# Side-chain swaps in a nanobody against an XRE family regulator

The starting design was a nanobody modelled with its CDR2 and CDR3 loops against a bacterial transcriptional regulator of the XRE family.

Target sequence: MEKKQANSIKWRFGKAIRRRRRELDLTQEQLAERAELHRSYLATIETGDRNPSLENIEKLAKALDISIADFFAQYNIESSDEA

Starting nanobody: QVQLQESGGGLVQAGGSLRLSCAASGRTSRINAMGWYRQAPGKEREFVATILGYGWTDYADSVKGRFTISRDNAKNTVYLQMNSLKPEDTAVYYCAATNRLLSLRGLRNPGGLDYWGQGTQVTVSS

A model of the two together, with the target as the first chain:
């Protein structure tokens, strides 16, 4: 039985961002432009190295054409109970 | 359930313009994307353009620069402005919509859409 210490909410959120970004055929630069964020900041979010603010979560969700609620519900962000 | 009704098709000479409209009714608040697809005689239905919930758009390469998709949220209506029309644009144009969160690849595949209009004929003569 394995513990998933690297499966933090920051890591799950970053994976969700990258998955949705790729579904929309966006580069990191393009998503950052849509979200009015720096590309380097977005890159750290995608790797799970950054805890984004609530305002930045909203900017990213709008840039990815999805409500905050649907994003969290449908992209495996809310739970780490795969163990 | 969503109902879609196209209008604005017709006969136009090459180089001309047409504007198609697609009015949505029913449970429209759950629509995540709307788009236009077309089917020429003897061909499969193909993607033309889509507009997403926050207004982001995507186009087939064959229509980029000539066609523009837009939306009036107050009227739940999507438009396709078609400029510089060519005979190869002749087809039945269908409006389609989905309440699912699809990728762009999914939206470009007509088989993935949930709701369809009846279609409007566009004929471009030389």
């Amino acid at each position: 039985m394995e513990k998933k210490q690297a499966n933090s909410i920051k890591w799950r959120f970053g994976k969700a961002i990258r998955r949705r970004r790729r579904e929309l055929d966006l580069t990191q630069e393009q998503l950052a432009e849509r979200a009015e964020l720096h590309r380097s900041y977005l890159a750290t979010i995608e790797t799970g190295d950054r805890n984004p603010s609530l305002e930045n979560i909203e900017k990213l969700a709008k840039a990815l054409d999805i409500s905050i609620a649907d994003f969290f519900a449908q992209y495996n962000i809310e739970s780490s109970d795969e163990a | 359930q969503v109902q879609l009704q196209e209008s604005g098709g017709g006969l136009v000479q090459a180089g001309g313009s047409l504007r198609l409209s697609c009015a949505a009714s029913g449970r429209t608040s759950r629509i995540n994307a709307m788009g236009w697809y077309r089917q020429a005689p003897g061909k499969e239905r193909e993607f033309v353009a889509t507009i997403l919930g926050y207004g982001w758009t995507d186009y087939a390469d064959s229509v980029k620069g000539r066609f523009t998709i837009s939306r009036d949220n107050a009227k739940n209506t999507v438009y396709l402005q078609m400029n510089s029309l060519k005979p190869e644009d002749t087809a039945v144009y269908y409006c389609a919509a989905t309440n699912r969160l699809l990728s762009l690849r999914g939206l470009r595949n007509p088989g993935g859409l949930d709701y369809w209009g009846q279609g409007t004929q566009v004929t471009v003569s030389s």

Residues are numbered sequentially along each chain, not by an antibody scheme. In CDR2, the backbones of G53 and Y54 hydrogen-bonded to the target's D65, a loop residue that L52, Y54 and W56 all leaned against. In CDR3, L101 rested on the target's I66, while L102, S103 and L104 ran along its R20, E23, L24 and D25.

All structures and binding effects here were computed rather than measured, and they may be mistaken.

## L102K

L102K was predicted to weaken binding severely. The leucine had hydrogen-bonded through its backbone to the target's R20, but with lysine the nanobody could not be placed reliably. A positive charge beside that arginine may have contributed.

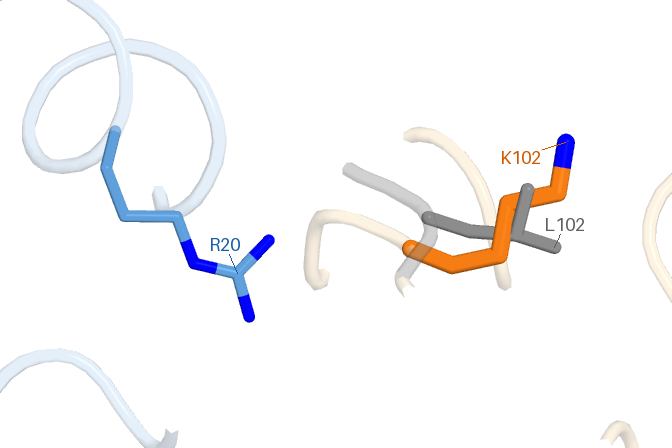
L102K laid onto the earlier pose near target R20, with the old side chain gray, the new one orange and target residues blue. Here and below, any dashes link polar atoms that lie close in one sampled model; a bond that most other predictions lack is treated as absent in the text.

## L52G

Swapping L52 for glycine strengthened predicted binding, giving a new best design so far. Position 52 all but lost touch with the target's D65, while the binder's Y54 gained contact with target S67. Removing the side chain may have let CDR2 settle more comfortably.

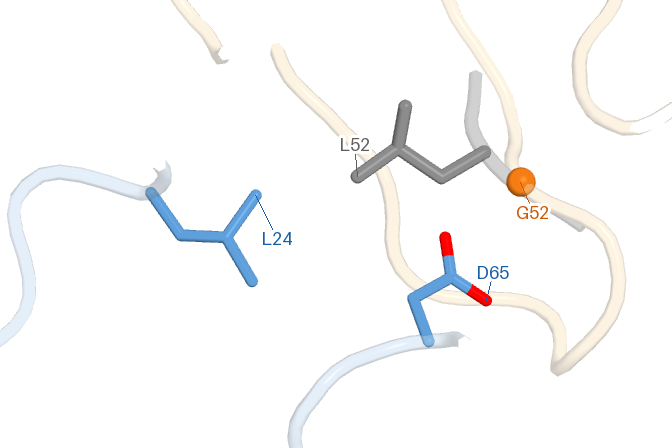
L52G with target L24 and D65.

## Y54M

With Y54M, binding was predicted to be far weaker. The tyrosine had lain across the target's K62, D65, I66 and S67, and methionine gave no dependable pose. A flexible chain was probably a poor substitute for the broad ring.

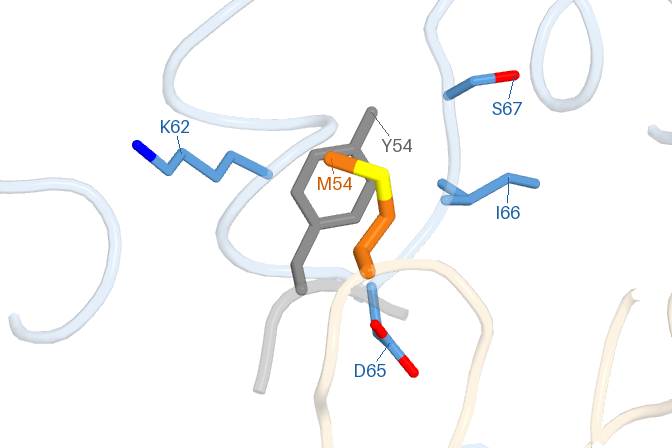
Y54M with target K62, D65, I66 and S67.

## S103R

S103R sharply weakened modelled binding. Serine had sat against the target's E23, and although arginine might seem a natural partner for glutamate, no convincing complex emerged. Size may have mattered more than charge.

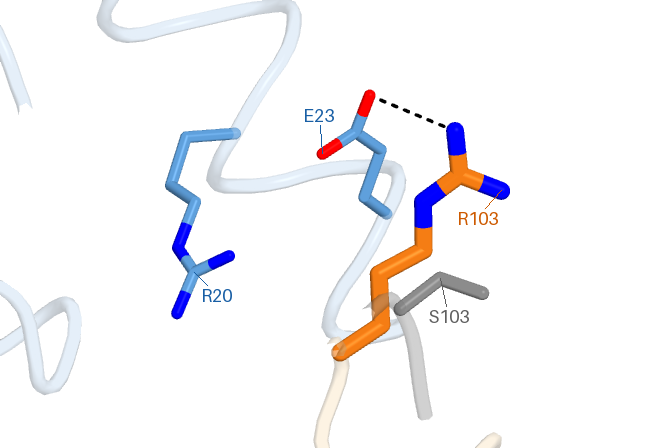
S103R with target R20 and E23.

## G53L

G53L was predicted to strengthen binding greatly and was carried forward with L52G. The backbone hydrogen bond to the target's D65 survived, and the new side chain reached its I66 and S67. The binder's L101 also picked up target D70. Leucine probably helped by covering partly hydrophobic surface that glycine had left open.

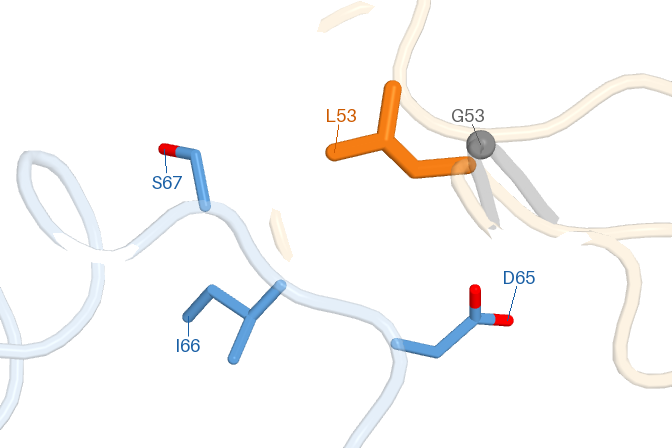
G53L with target D65, I66 and S67.

## W56I

Predicted binding weakened with W56I. Tryptophan had touched the target's R34, A63 and D65 and hydrogen-bonded to its K62 backbone. Isoleucine lost A63 and that bond, and the binder's L53 came off target I66 and S67. New contact with target L24 and backbone bonds from binder G55 and I56 to D65 apparently did not compensate.

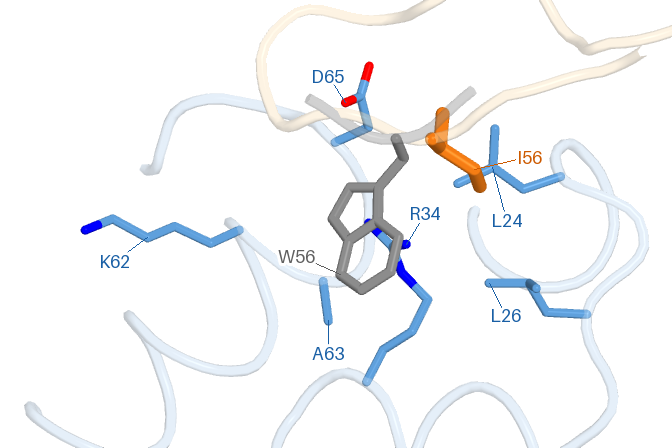
W56I with target L24, L26, R34, K62, A63 and D65.

## L102N

The L102N variant was expected to bind much more weakly than the best design so far. The backbone bond to the target's R20 disappeared, and the binder's L104 lost its hold on target E23, L24 and D25. This suggested that the leucine side chain helped shape this stretch of CDR3.

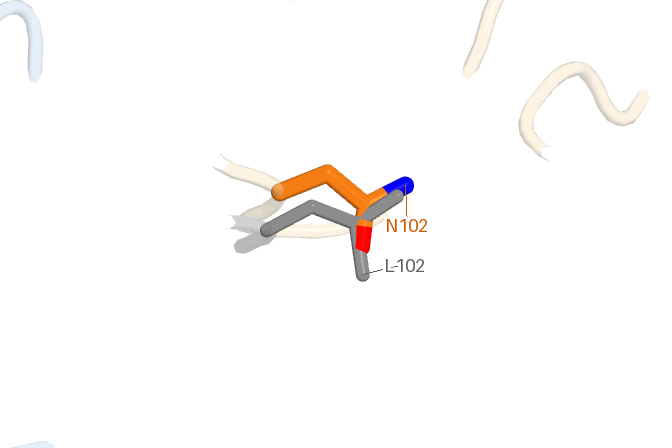
L102N, with no target residue close enough to draw.

## Y54L

Y54L brought a large drop in predicted binding. Where tyrosine had spanned the target's K62 and the loop around D65, leucine left the pose uncertain. Hydrophobic character alone seemed insufficient.

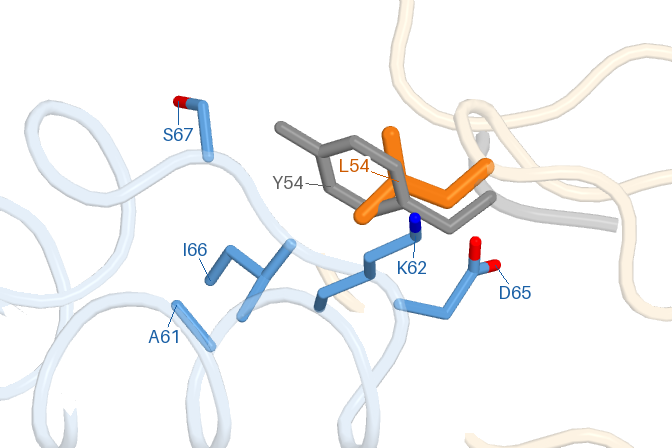
Y54L with target A61, K62, D65, I66 and S67.

## L102W

L102W was predicted to weaken binding. Tryptophan kept the backbone bond to the target's R20 and added contact with its L24 and D65, but the binder's L101 traded target I66, D70 and Q74 for Y75. A large hydrophobic residue did less harm than lysine or asparagine, though it seemingly displaced its neighbour.

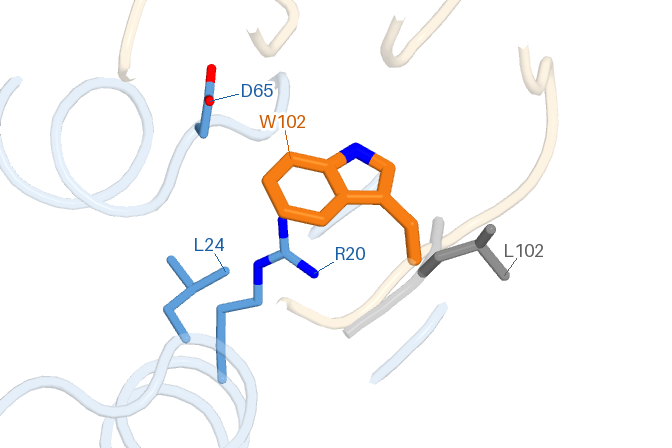
L102W with target R20, L24 and D65.

## L101I

Modelled binding strengthened with L101I, which joined L52G+G53L in the best design so far. Isoleucine stayed on the target's I66 and D70 and exchanged Q74 for Y75. Branching nearer the backbone may have fitted the same hydrophobic bulk better between I66 and the aromatic ring.

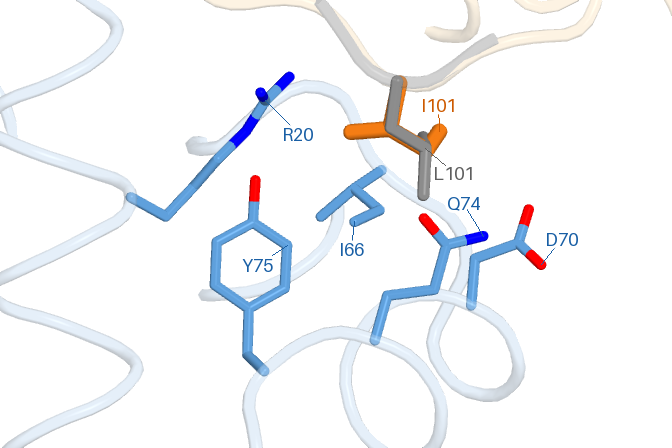
L101I with target R20, I66, D70, Q74 and Y75.

## G52N

G52N was predicted to weaken binding drastically. Glycine had only grazed the target's D65, yet asparagine yielded no trustworthy pose. The loop probably needed the space or backbone freedom that glycine allows.

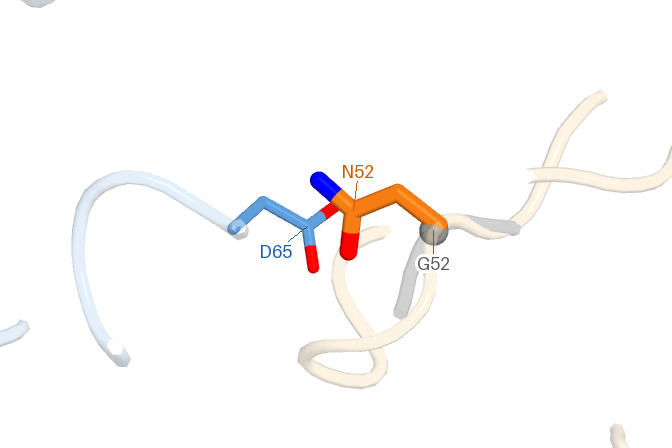
G52N laid onto the earlier pose, with target D65.

## I101W

Replacing I101 with tryptophan weakened computed binding. The new residue hydrogen-bonded to the target's D70 and, through its backbone, to R20, and it spread onto D65 and S67. However, it left target Y75, and the binder's L53 lost target I66 and S67. The two binder side chains may have competed for one patch.

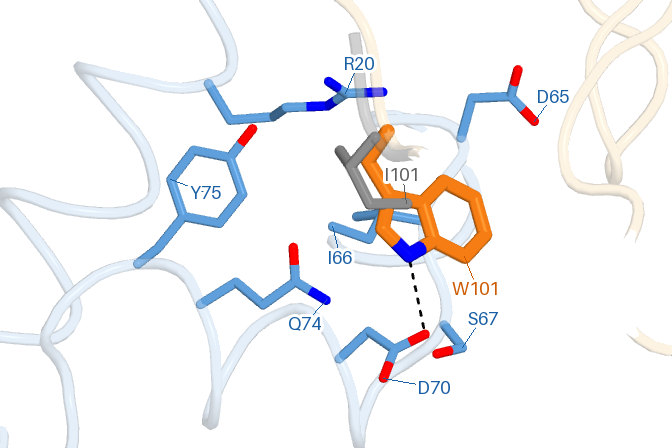
I101W with target R20, D65, I66, S67, D70, Q74 and Y75.

## Y54D

Predicted binding fell steeply with Y54D. The ring's contacts with the target's K62, D65 and I66 gave way to an unresolved pose. Charge repulsion from D65 was possible, but loss of the ring was what all the swaps here shared.

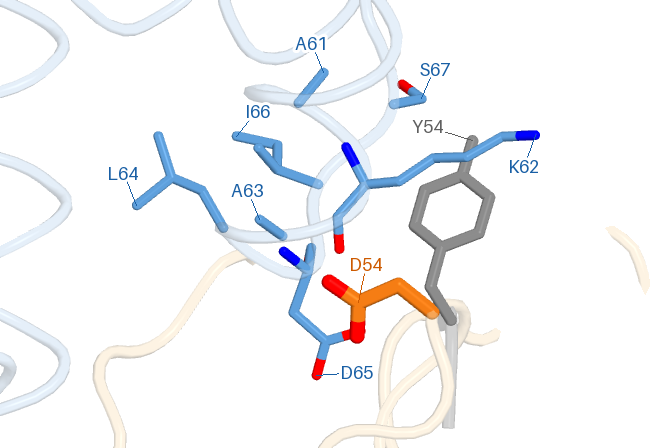
Y54D laid onto the earlier pose, with target residues A61 through S67.

## W56V

W56V was expected to weaken binding. Valine touched the target's L24 and D65 but gave up R34, A63 and the bond to the K62 backbone, while the binder's L53 slipped off target I66. Like isoleucine, it lacked the indole's reach and hydrogen-bond donor, a likely reason for both results.

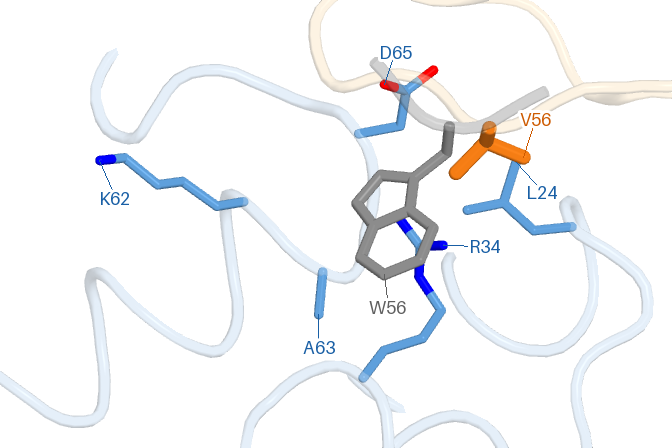
W56V with target L24, R34, K62, A63 and D65.

## R105N

A large predicted weakening followed R105N in CDR3. Neither arginine nor asparagine made lasting contact with the target, so the contacts did not explain the result.

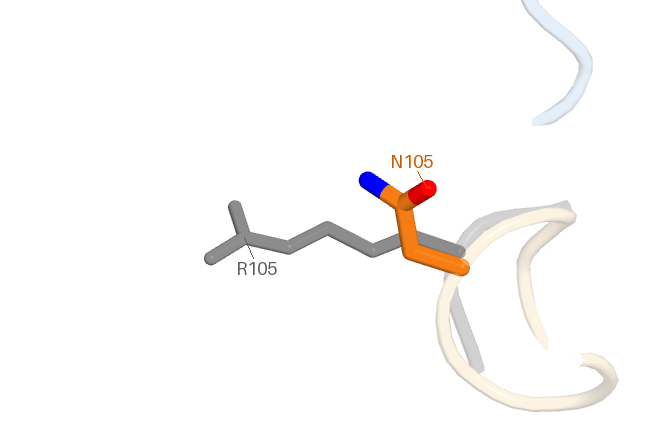
R105N, with no target residue near enough to show.

## L104F

L104F weakened binding in the prediction. Phenylalanine preserved the main-chain hydrogen bond with the target's E23 and the contacts with L24 and D25, but the binder's I101 lost target D70. The extra bulk found no new partner and may have nudged CDR3.

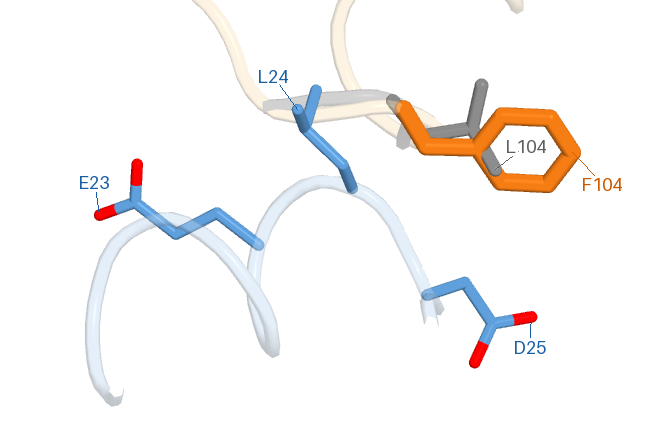
L104F with target E23, L24 and D25.

## G52Y

The G52Y variant was predicted to bind far more weakly. Tyrosine pressed against the target's D65, which glycine had scarcely reached. With leucine and asparagine also behind glycine, the simplest reading was that a side chain here hindered the loop's fit.

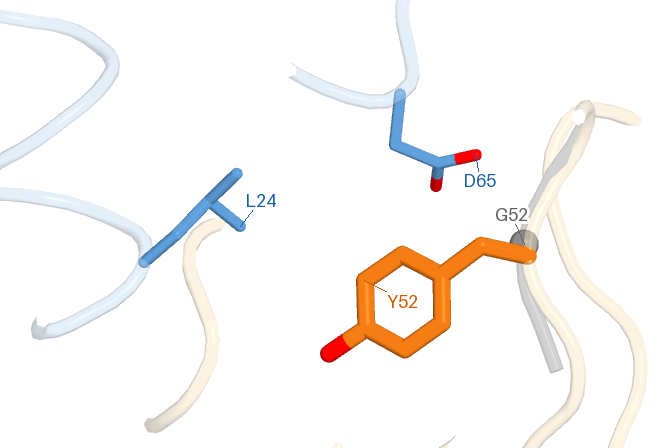
G52Y with target L24 and D65.

## S103K

S103K greatly weakened predicted binding. Lysine touched the target's E23 as serine had, while the binder's I101 lost target Y75. That small change hardly explained so large an effect, though arginine had also suggested that long, positive side chains fitted poorly here.

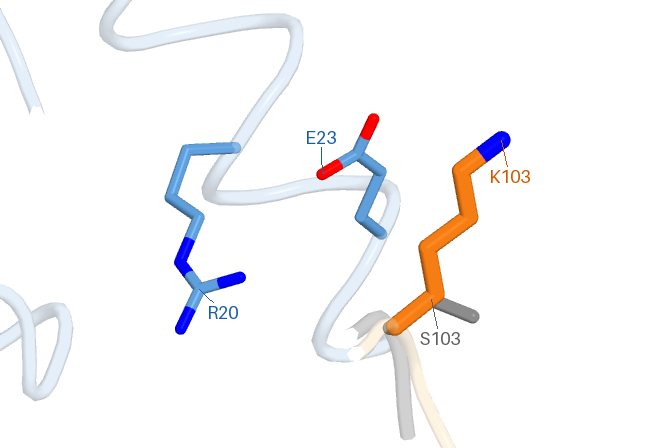
S103K with target R20 and E23.

## L52G+G53L+L101I and what the target wants

The best design overall carried L52G+G53L+L101I. It had a confidently modelled interface and was predicted to bind far more strongly than the start.

Final nanobody: QVQLQESGGGLVQAGGSLRLSCAASGRTSRINAMGWYRQAPGKEREFVATIGLYGWTDYADSVKGRFTISRDNAKNTVYLQMNSLKPEDTAVYYCAATNRILSLRGLRNPGGLDYWGQGTQVTVSS

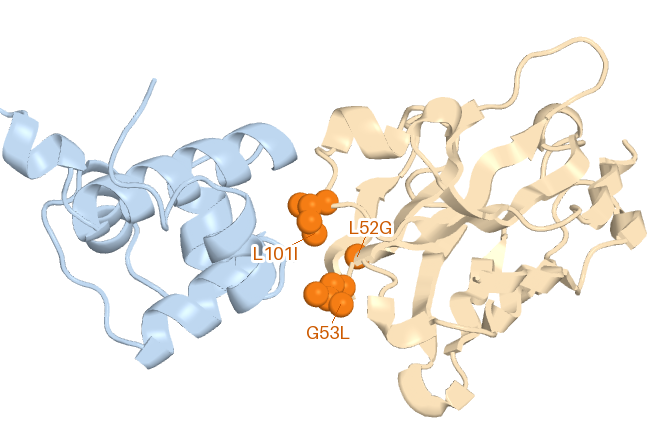
The final complex, with the target pale blue, the binder pale orange and side chains that differ from the start as orange spheres.

The predictions favored a binder whose CDR2 held the target's D65 with backbone hydrogen bonds and covered the surface around it. That meant glycine at 52, leucine at 53 against target I66 and S67, the tyrosine ring at 54, and tryptophan at 56 reaching target R34, A63 and the K62 backbone.

In CDR3, they favored moderate size: isoleucine at 101 against target I66, D70 and Y75, leucines at 102 and 104 with their backbones bonded to target R20 and E23, and a small serine between them. Arginine was preferred to asparagine at 105 despite having no lasting target contact.

They disfavored side chains at 52, nonaromatic residues at 54 or 56, polar residues at 102, long positive ones at 103, and bulky aromatics at 101, 102 or 104. Added contacts did not improve predicted binding when a neighbouring binder residue lost its own.